Side-chain substitutions at an antibody interface with yeast Edc3

The target was a domain of Edc3 (UniProt P39998), a yeast enhancer of mRNA decapping. The site comprised two helical stretches and the strands and loops beside them, and the binder was an antibody Fv.

Target sequence: VQLLEMESITSEFFSINSAGLLENFAVNASFFLKQKLGGRARLRLQNSNPEPLVVILASDSNRSGAKALALGRHLCQTGHIRVITLFTCSQNELQDSMVKKQTDIYKKCGGKIVNSVSSLESAMETLNSPVEIVIDAMQGYDCTLSDLAGTSEVIESRIKSMISWCNKQRGSTKVWSLDIPNGFDAGSGMPDIFFSDRIEATGIICSGWPLIAINNLIANLPSLEDAVLIDIGIPQGAYS

Starting design: VH: EVQLVESGAEVKKPGSSVKVSCKASGGTFSSYAISWVRQAPGQGLEWMGGINPSFGIALYAQKFQGRVTITADESTSTAYMELSSLRSEDTAVYYCARESDYGVAGWFDPWGQGTTVTVSS VL: QSALTQPASVSGSLGQSVTISCTGSSSDVGGHNYVSWYQQHPGKAPNLMIFDVGKRSGVSNRFSGSKSGNTASLTISGLQAEDEADYYCSSYTSYSTEVFGGGTKLTVL

A model of the two together, with the target as the first chain:
């Protein structure tokens, strides 16, 4: 049926068993990303190559942040992967209960958090680990970057600095956006007309359902190389 | 509200070492960079180095490389700066400062009250 | 030159305005470089006043910052006696290096 709106299905389904679907996403997405990082051949105790660094850019305003922190936790637990998270707001200002829960678990599993782009750059220099993946979880289905930036000039500047940092990465760094690349409208897949900065994503990780605006994203995001659908375990019988 | 409290004043002889502590209270410690900045009498502010407690690895200004050691202890929310091979020119007030909540750059807020270190023969 | 240059002193009368300059290279001040201003009273720790995109909570509207080319400026209007202090600019670059200006002593006449 044509009535399958992602926001409606996501809200209704997650109110029933959101923690389980979140965990299914994290497990399956971590497996996918471990392959991109070289898999078992690279991620082992006796590898002399530098450990990869994965950077998560997240917000508190939507489910993408919670998914990203759960994913980060699973990457940390793999071993031989360094994970650093930077939020669009101060971590003392996190309000979403699922984001807070996943962040707490993430830290207990060895995940790291920095509070600014300058601290992120300092950590990169001291660790001397290559940033190979950036996970973009800054925007969700209900909220645009312009909505987030409009809350204060400090938040706007923070978002712009995070985008600028991300787009300056070179070499083999791949940028994977969860669901909606930041700076794009979720419904149309067109650039957000009220906010000029956007991440130059190289890949999109969709959870549960394909992004319906993928053709417009392809047309307006020339950096995009790949899109993947991660199964979160929605029963096929729910659609009969 | 985060507050930084530094250890007390020190009087030291040339050639010795000093270790200054900086204890954070009333807020988050581990994800914020802590920097050390000194100020000689009548002089300006001089950045010495900094650390993010989550990583335990410090960066140092080139002038102090080899003489300064900056560490952090997450369990006590305390950062330390140790300066070795002290000279009379090291007589100064030593401040710790935390990375601000504004979160864009290395803007420092809050600051500790400062620790006076006097190096005299 | 990579150092931040501030005048050693400035003065102004009660109720007047003063401007303190902070000049550096294009890599220190120009473009997207982050500049901040600190106030320091004698015997006290420095206090963040102005950062590139805003003002620390509680700082009077009499304080404002601006940037043009390679020069950042702190303007204090309606001078009051308690504004007499040392003022430092600071710049951060992407190399994890903090640079402070030499400081400017403000005297209120």
């Amino acid at each position: 049926v044509q009535l399958l709106e992602m926001e409606s299905i996501t809200s209704e389904f997650f109110s029933i068993n959101s923690a389980g679907l979140l965990e299914n996403f994290a497990v399956n997405a971590s497996f996918f990303l471990k392959q991109k990082l070289g898999g078992r051949a690279r991620l082992r105790l006796q590898n002399s190559n530098p450990e990869p660094l994965v950077v998560i850019l997240a917000s508190d305003s939507n489910r993408s942040g919670a998914k990203a922190l759960a994913l980060g936790r699973h990457l940390c637990q793999t071993g031989h992967i360094r994970v650093i998270t930077l939020f669009t707001c101060s971590q003392n200002e996190l309000q979403d209960s699922m984001v807070k829960k996943q962040t707490d678990i993430y830290k207990k599993c060895g995940g790291k958090i920095v509070n600014s782009v300058s601290s992120l750059e300092s950590a990169m220099e001291t660790l001397n680990s290559p940033v190979e993946i950036v996970i973009d979880a800054m925007q969700g289905y209900d909220c645009t970057l312009s909505d987030l930036a409009g809350t204060s000039e400090v938040i706007e500047s923070r978002i712009k600095s995070m985008i600028s940092w991300c787009n300056k990465q070179r070499g083999s760094t791949k940028v994977w956006s969860l669901d909606i690349p930041n700076g794009f409208d979720a419904g149309s897949g067109m650039p957000d007309i009220f906010f000029s900065d956007r991440i130059e994503a190289t890949g999109i990780i969709c959870s549960g359902w394909p992004l319906i605006a993928i053709n417009n994203l392809i047309a307006n995001l020339p950096s995009l190389e790949d899109a993947v659908l991660i199964d979160i375990g929605i029963p096929q019988g729910a659609y009969s | 509200e985060v507050q930084l409290v530094e250890s007390g004043a020190e009087v030291k002889k040339p050639g010795s070492s000093v270790k200054v502590s900086c204890k954070a209270s009333g807020g988050t410690f581990s994800s914020y960079a802590i920097s050390w900045v000194r100020q000689a009498p009548g002089q300006g502010l001089e950045w010495m180095g900094g650390i993010n407690p989550s990583f335990g690895i410090a960066l140092y200004a080139q002038k102090f490389q080899g003489r300064v050691t900056i560490t952090a202890d997450e369990s006590t929310s305390t950062a330390y700066m140790e300066l070795s091979s002290l000279r009379s020119e090291d007589t100064a007030v030593y401040y710790c400062a935390r990375e601000s909540d504004y979160g864009v750059a290395g803007w420092f807020d809050p600051w500790g009250q400062g620790t006076t270190v006097t190096v005299s023969s | 030159q990579s150092a931040l240059t501030q005048p050693a002193s400035v003065s102004g009368s009660l109720g007047q305005s003063v401007t303190i300059s902070c000049t550096g290279s294009s890599s220190d001040v120009g473009g997207h470089n982050y500049v901040s201003w600190y106030q320091q009273h004698p015997g006290k720790a420095p206090n963040l006043m102005i950062f590139d995109v805003g003002k620390r909570s509680g700082v009077s509207n009499r304080f404002s910052g601006s940037k043009s080319g390679n020069t950042a400026s702190l303007t204090i209007s309606g001078l009051q006696a308690e504004d007499e202090a040392d003022y430092y600019c600071s710049s951060y670059t992407s190399y994890s290096t903090e640079v402070f200006g030499g400081g400017t002593k403000l005297t209120v006449l």

All structures and binding outcomes were computed, not measured. Residues are numbered sequentially along each chain; binder residues carry VH or VL, and the others belong to the target. One helical stretch ran from V117 to L127 and the other from E153 to S161, while the loops presented polar residues such as N92, N115 and S116. Each round modified the best design so far, called the reference.

Round 1 applied VH F55D/VL E98S to the starting design. VH F55 lay against I84, K112, V114, A123 and L127, whereas VL E98 had no consistent partner. The predicted effect on affinity was detrimental, and the pair was dropped. The variant could not be placed reliably on the target. Replacing an aromatic ring with a carboxylate in a largely hydrophobic patch was a plausible cause, although neither substitution was tested alone.

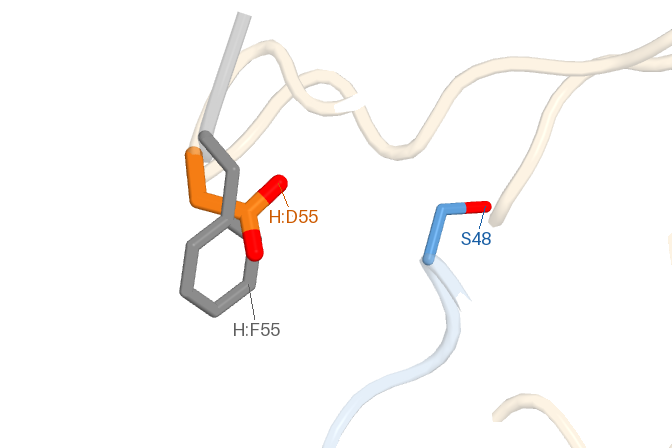
VH F55D is shown near target S48, with the old binder laid onto the new pose, the old side chain gray, the new one orange and the target residue blue. Throughout, dashed lines are the polar contacts of just the one model drawn; some don't hold up in repeat predictions, and the text doesn't count them.

Round 2 introduced VH L59Q/V104Q. The leucine had contacted S122 and T126, and the valine S157. Incorporating the pair was expected to reduce affinity, so the reference stood. No dependable binding arrangement emerged. Flexible, polar glutamines may have fitted the helix surfaces less well than aliphatic groups, but their individual effects could not be separated.

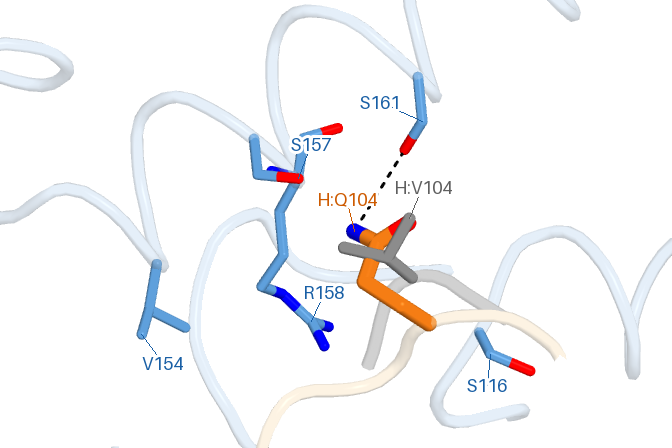
VH V104Q is shown with target S116, V154, S157, R158 and S161.

Round 3 tested VL S94H/E98W, at two CDR-L3 positions without persistent target contacts. The modelled outcome for engagement of the target was a loss, and neither was retained. The pose became uncertain, so the contacts offered no explanation and did not single out either substitution.

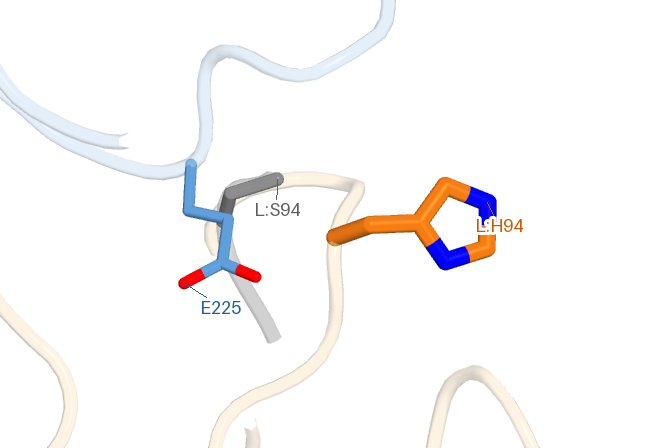
VL S94H is shown near target E225, with the old binder superimposed on the new pose.

Round 4 combined VH I57N/VL E98Y. The isoleucine had rested on T126, while the glutamate had made no lasting contact. The variant was predicted to be a large improvement on the reference and replaced it. VH N57 still met T126, VL Y98 hydrogen-bonded to S118, and the VH G106 backbone gained a hydrogen bond to S116. Tyrosine plausibly reached a partner that the shorter glutamate could not, though the gain belonged to the pair.

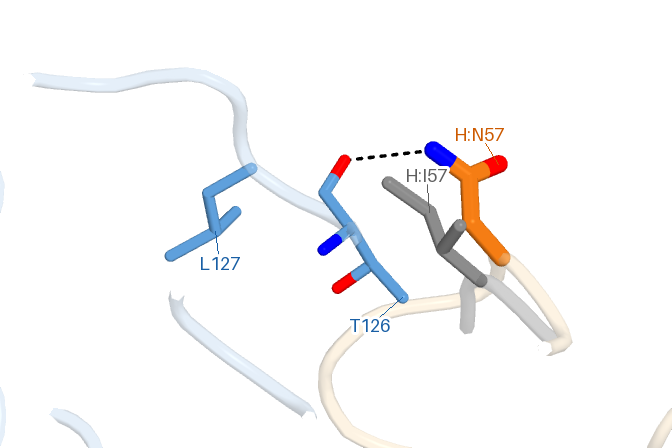
VH I57N is shown with target T126 and L127.

Round 5 made VL Y92H, changing a CDR-L3 tyrosine that lay against S118 and E121 and hydrogen-bonded to the latter. The computed effect on affinity was strongly detrimental, and tyrosine was kept. The variant had no well-defined pose. The shorter histidine probably could not both cover S118 and reach the E121 carboxylate.

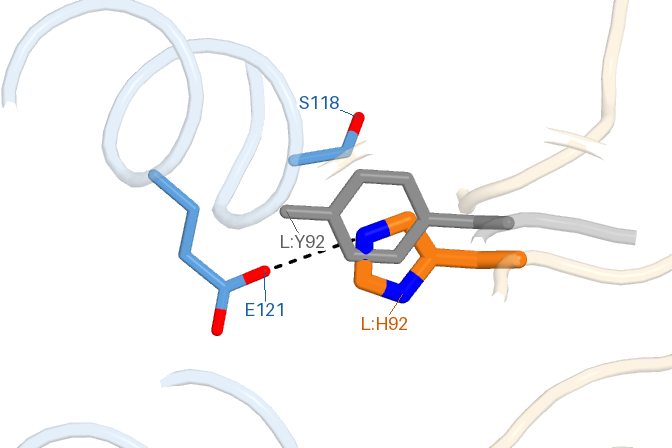
VL Y92H is shown with target S118 and E121.

Round 6 examined VH L59T. In the reference, this CDR-H2 leucine spanned S122, E125 and T126. Incorporating threonine was predicted to reduce affinity, and it was not adopted. VH T59 only grazed S122, suggesting that it was too short to cover the helix face. Contacts also shifted elsewhere, including loss of the backbone hydrogen bond between VH V104 and target V117.

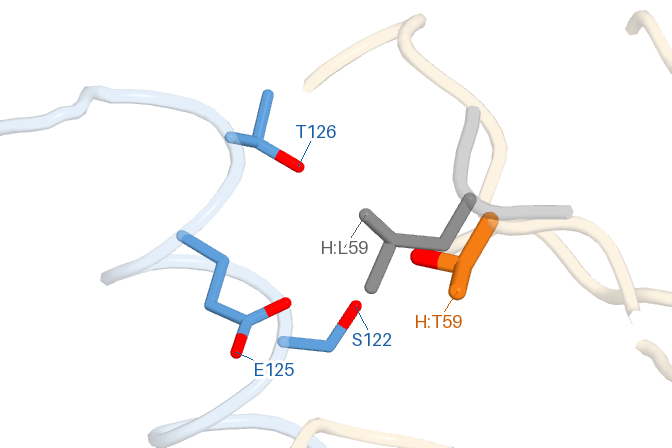
VH L59T is shown with target S122, E125 and T126.

Round 7 introduced VH S54R, at a CDR-H2 serine whose backbone hydrogen-bonded to K112. The predicted outcome for engagement was a large loss, leaving the reference unchanged. The binder's position could no longer be assigned with confidence. A bulky cation beside K112 may have caused crowding or charge repulsion.

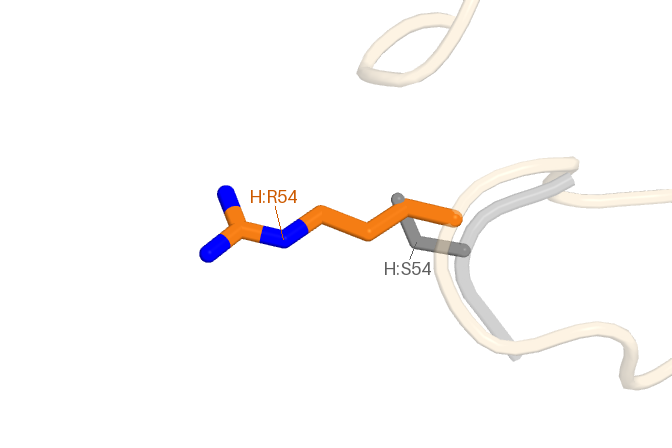
VH S54R is shown with the old binder laid onto the new pose and no target residue near enough to be drawn.

Round 8 tested VH A105Y in CDR-H3, where alanine had only brushed S116 and S118. In predicted binding, this was a large improvement on the reference, and it was carried forward. VH Y105 packed against S118, so the larger side chain probably filled space that the methyl group had left open.

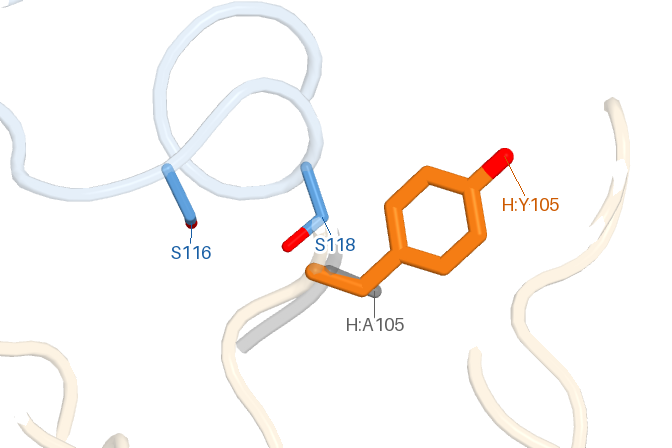
VH A105Y is shown with target S116 and S118.

Round 9 made VH N52F, replacing a CDR-H2 asparagine in marginal contact with I113 and V114. Essentially no effect on affinity was expected, and the reference was retained. The ring lay against V114 and S119, and CDR-L3 gained contacts with E125 and S118. However, VH F55 lost V114, VH L59 lost T126, and VH G106 lost its hydrogen bond to S116. The gains and losses appeared to cancel.

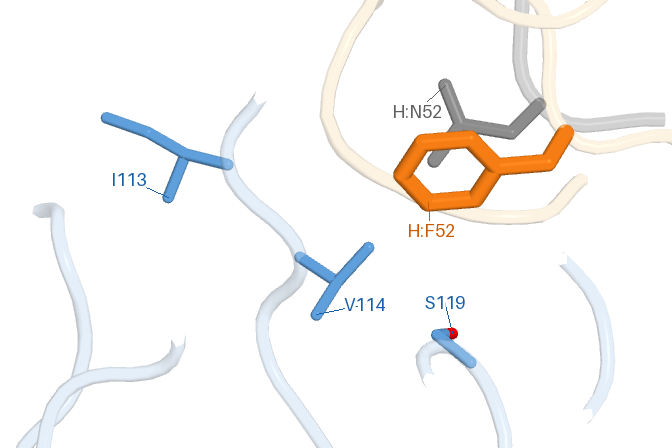
VH N52F is shown with target I113, V114 and S119.

Round 10 examined VL V53T, at a CDR-L2 valine that by then rested against E153. Incorporating it was predicted to weaken binding, so valine stayed. Threonine kept no stable target contact, and several VH contacts rearranged. Because the two residues are similar in shape, exchanging a methyl for a hydroxyl probably removed useful nonpolar packing.

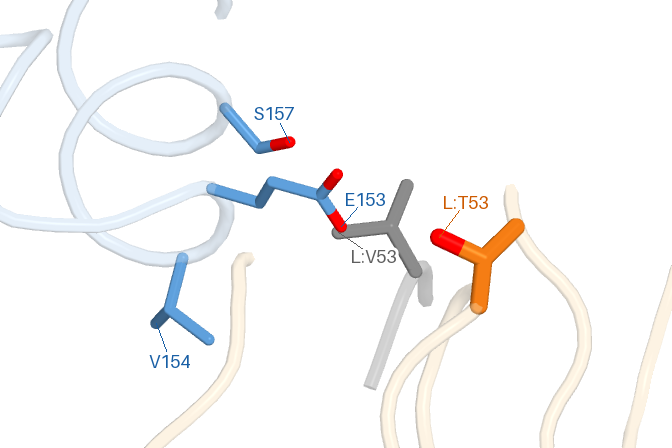
VL V53T is shown with target E153, V154 and S157.

Round 11 introduced VH N52I, again replacing the asparagine that lightly touched I113 and V114. The computed outcome for engagement was an improvement, and the variant became the reference. VH I52 packed against S119, while only the hydrogen bond from the VH D101 backbone to N115 was lost. Isoleucine seemed to add packing without displacing its neighbours as the larger phenylalanine had.

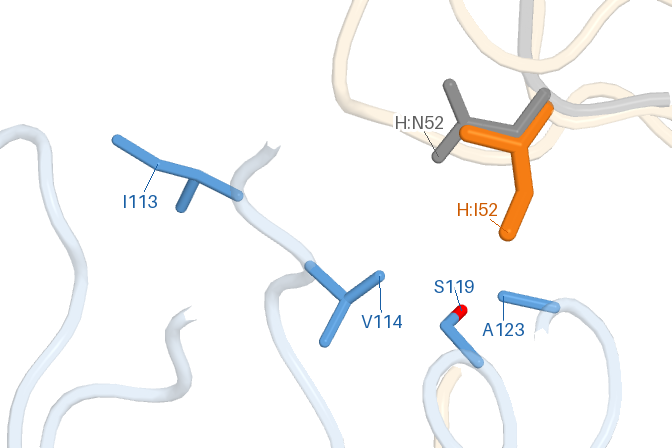
VH N52I is shown with target I113, V114, S119 and A123.

Round 12 tested VH Y105L, exchanging the ring that lay on S118 for an aliphatic group. The prediction was no appreciable change from the reference, which kept tyrosine. Leucine also packed against S118. The VH D101 backbone gained hydrogen bonds to S90 and N115, while VH V104 lost S161 and VH G106 lost S116. Taken with the alanine result, this suggested that bulk mattered more here than an aromatic ring or hydroxyl.

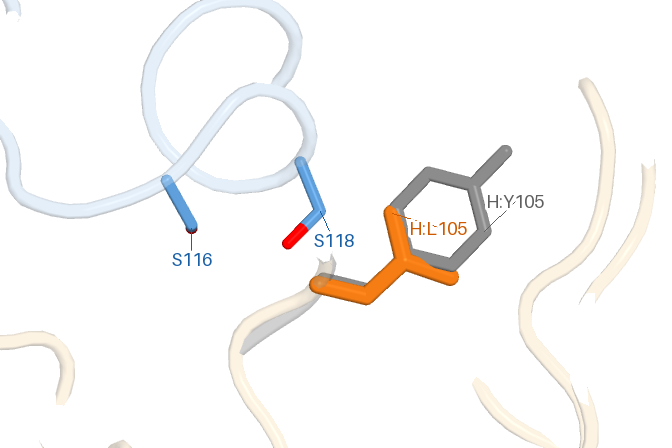
VH Y105L is shown with target S116 and S118.

Round 13 made VH N57S, at the asparagine touching T126. Little or no effect on affinity was expected, and asparagine remained. Serine preserved the T126 contact, with mixed gains and losses elsewhere. Isoleucine, asparagine and serine had all reached this residue, which suggested a tolerant position and hinted, without proof, that VL E98Y had mattered more in round 4.

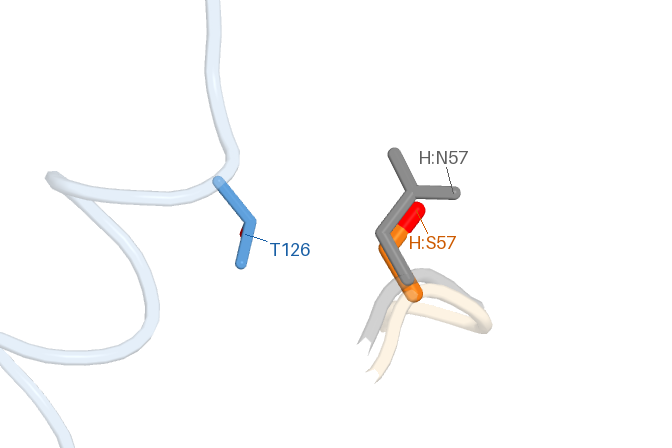
VH N57S is shown with target T126.

Round 14 examined VH G103D, at a CDR-H3 glycine whose backbone hydrogen-bonded to R158. Incorporating aspartate was predicted to reduce affinity, and glycine was kept. The backbone bond survived, but no salt bridge to R158 appeared. Other contacts shifted much as they had in the neutral rounds 12 and 13, so they did not readily explain the loss. The loop may have depended on glycine's small size or conformational freedom.

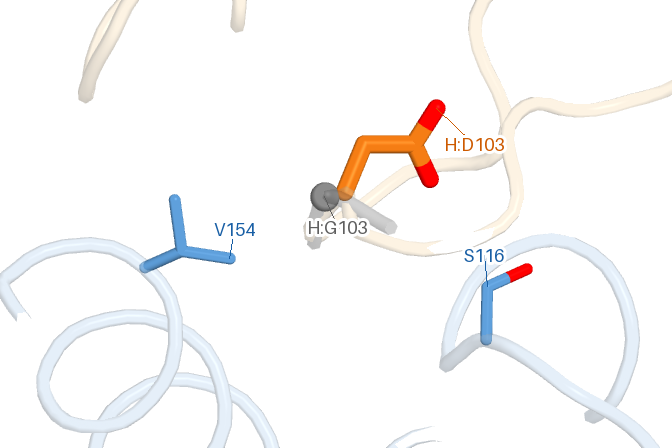
VH G103D is shown with target S116 and V154.

The best design of the series was that of round 11, carrying VH N52I/I57N/A105Y and VL E98Y. Its predicted binding ranked far above that of the starting design, and its interface was modelled with confidence.

Final design: VH: EVQLVESGAEVKKPGSSVKVSCKASGGTFSSYAISWVRQAPGQGLEWMGGIIPSFGNALYAQKFQGRVTITADESTSTAYMELSSLRSEDTAVYYCARESDYGVYGWFDPWGQGTTVTVSS VL: QSALTQPASVSGSLGQSVTISCTGSSSDVGGHNYVSWYQQHPGKAPNLMIFDVGKRSGVSNRFSGSKSGNTASLTISGLQAEDEADYYCSSYTSYSTYVFGGGTKLTVL

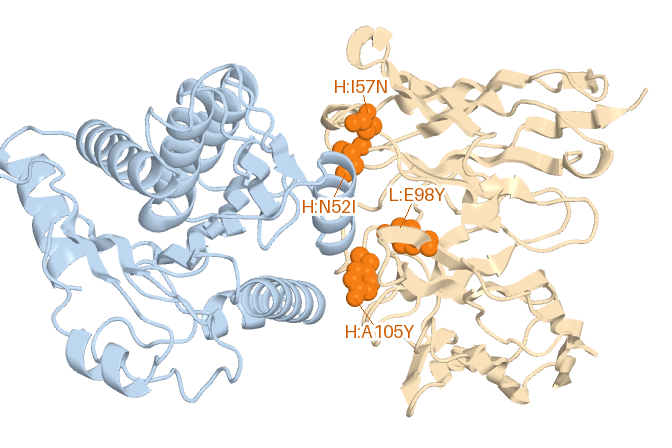
The whole final complex is shown with the target pale blue, the binder pale orange and the side chains that differ from the start as orange spheres.

Overall, the predictions favored substantial side chains around S118: tyrosine at VL 92, which also hydrogen-bonded to E121; tyrosine or leucine at VH 105; and probably tyrosine at VL 98, although it was tested only in a pair. Along the adjoining strands and helix face, they favored nonpolar packing from isoleucine at VH 52, leucine at VH 59 and, on paired evidence, phenylalanine at VH 55. VH 57 accepted asparagine or serine about equally. Against the other helix, the preferred design kept valine at VL 53 and VH 104 and glycine at VH 103. Hydrogen bonds from VH T28, S31, Y32, E99 and D101 completed the modelled interface, but these positions were never varied.

The predictions disfavored shortening VL Y92, putting threonine in place of the aliphatic residues at VH 59 or VL 53, and introducing arginine at VH 54 or aspartate at VH 103, where the contact came from the backbone. Even on this serine-rich site, they favored uncharged side chains large enough to reach the surface without displacing their neighbours.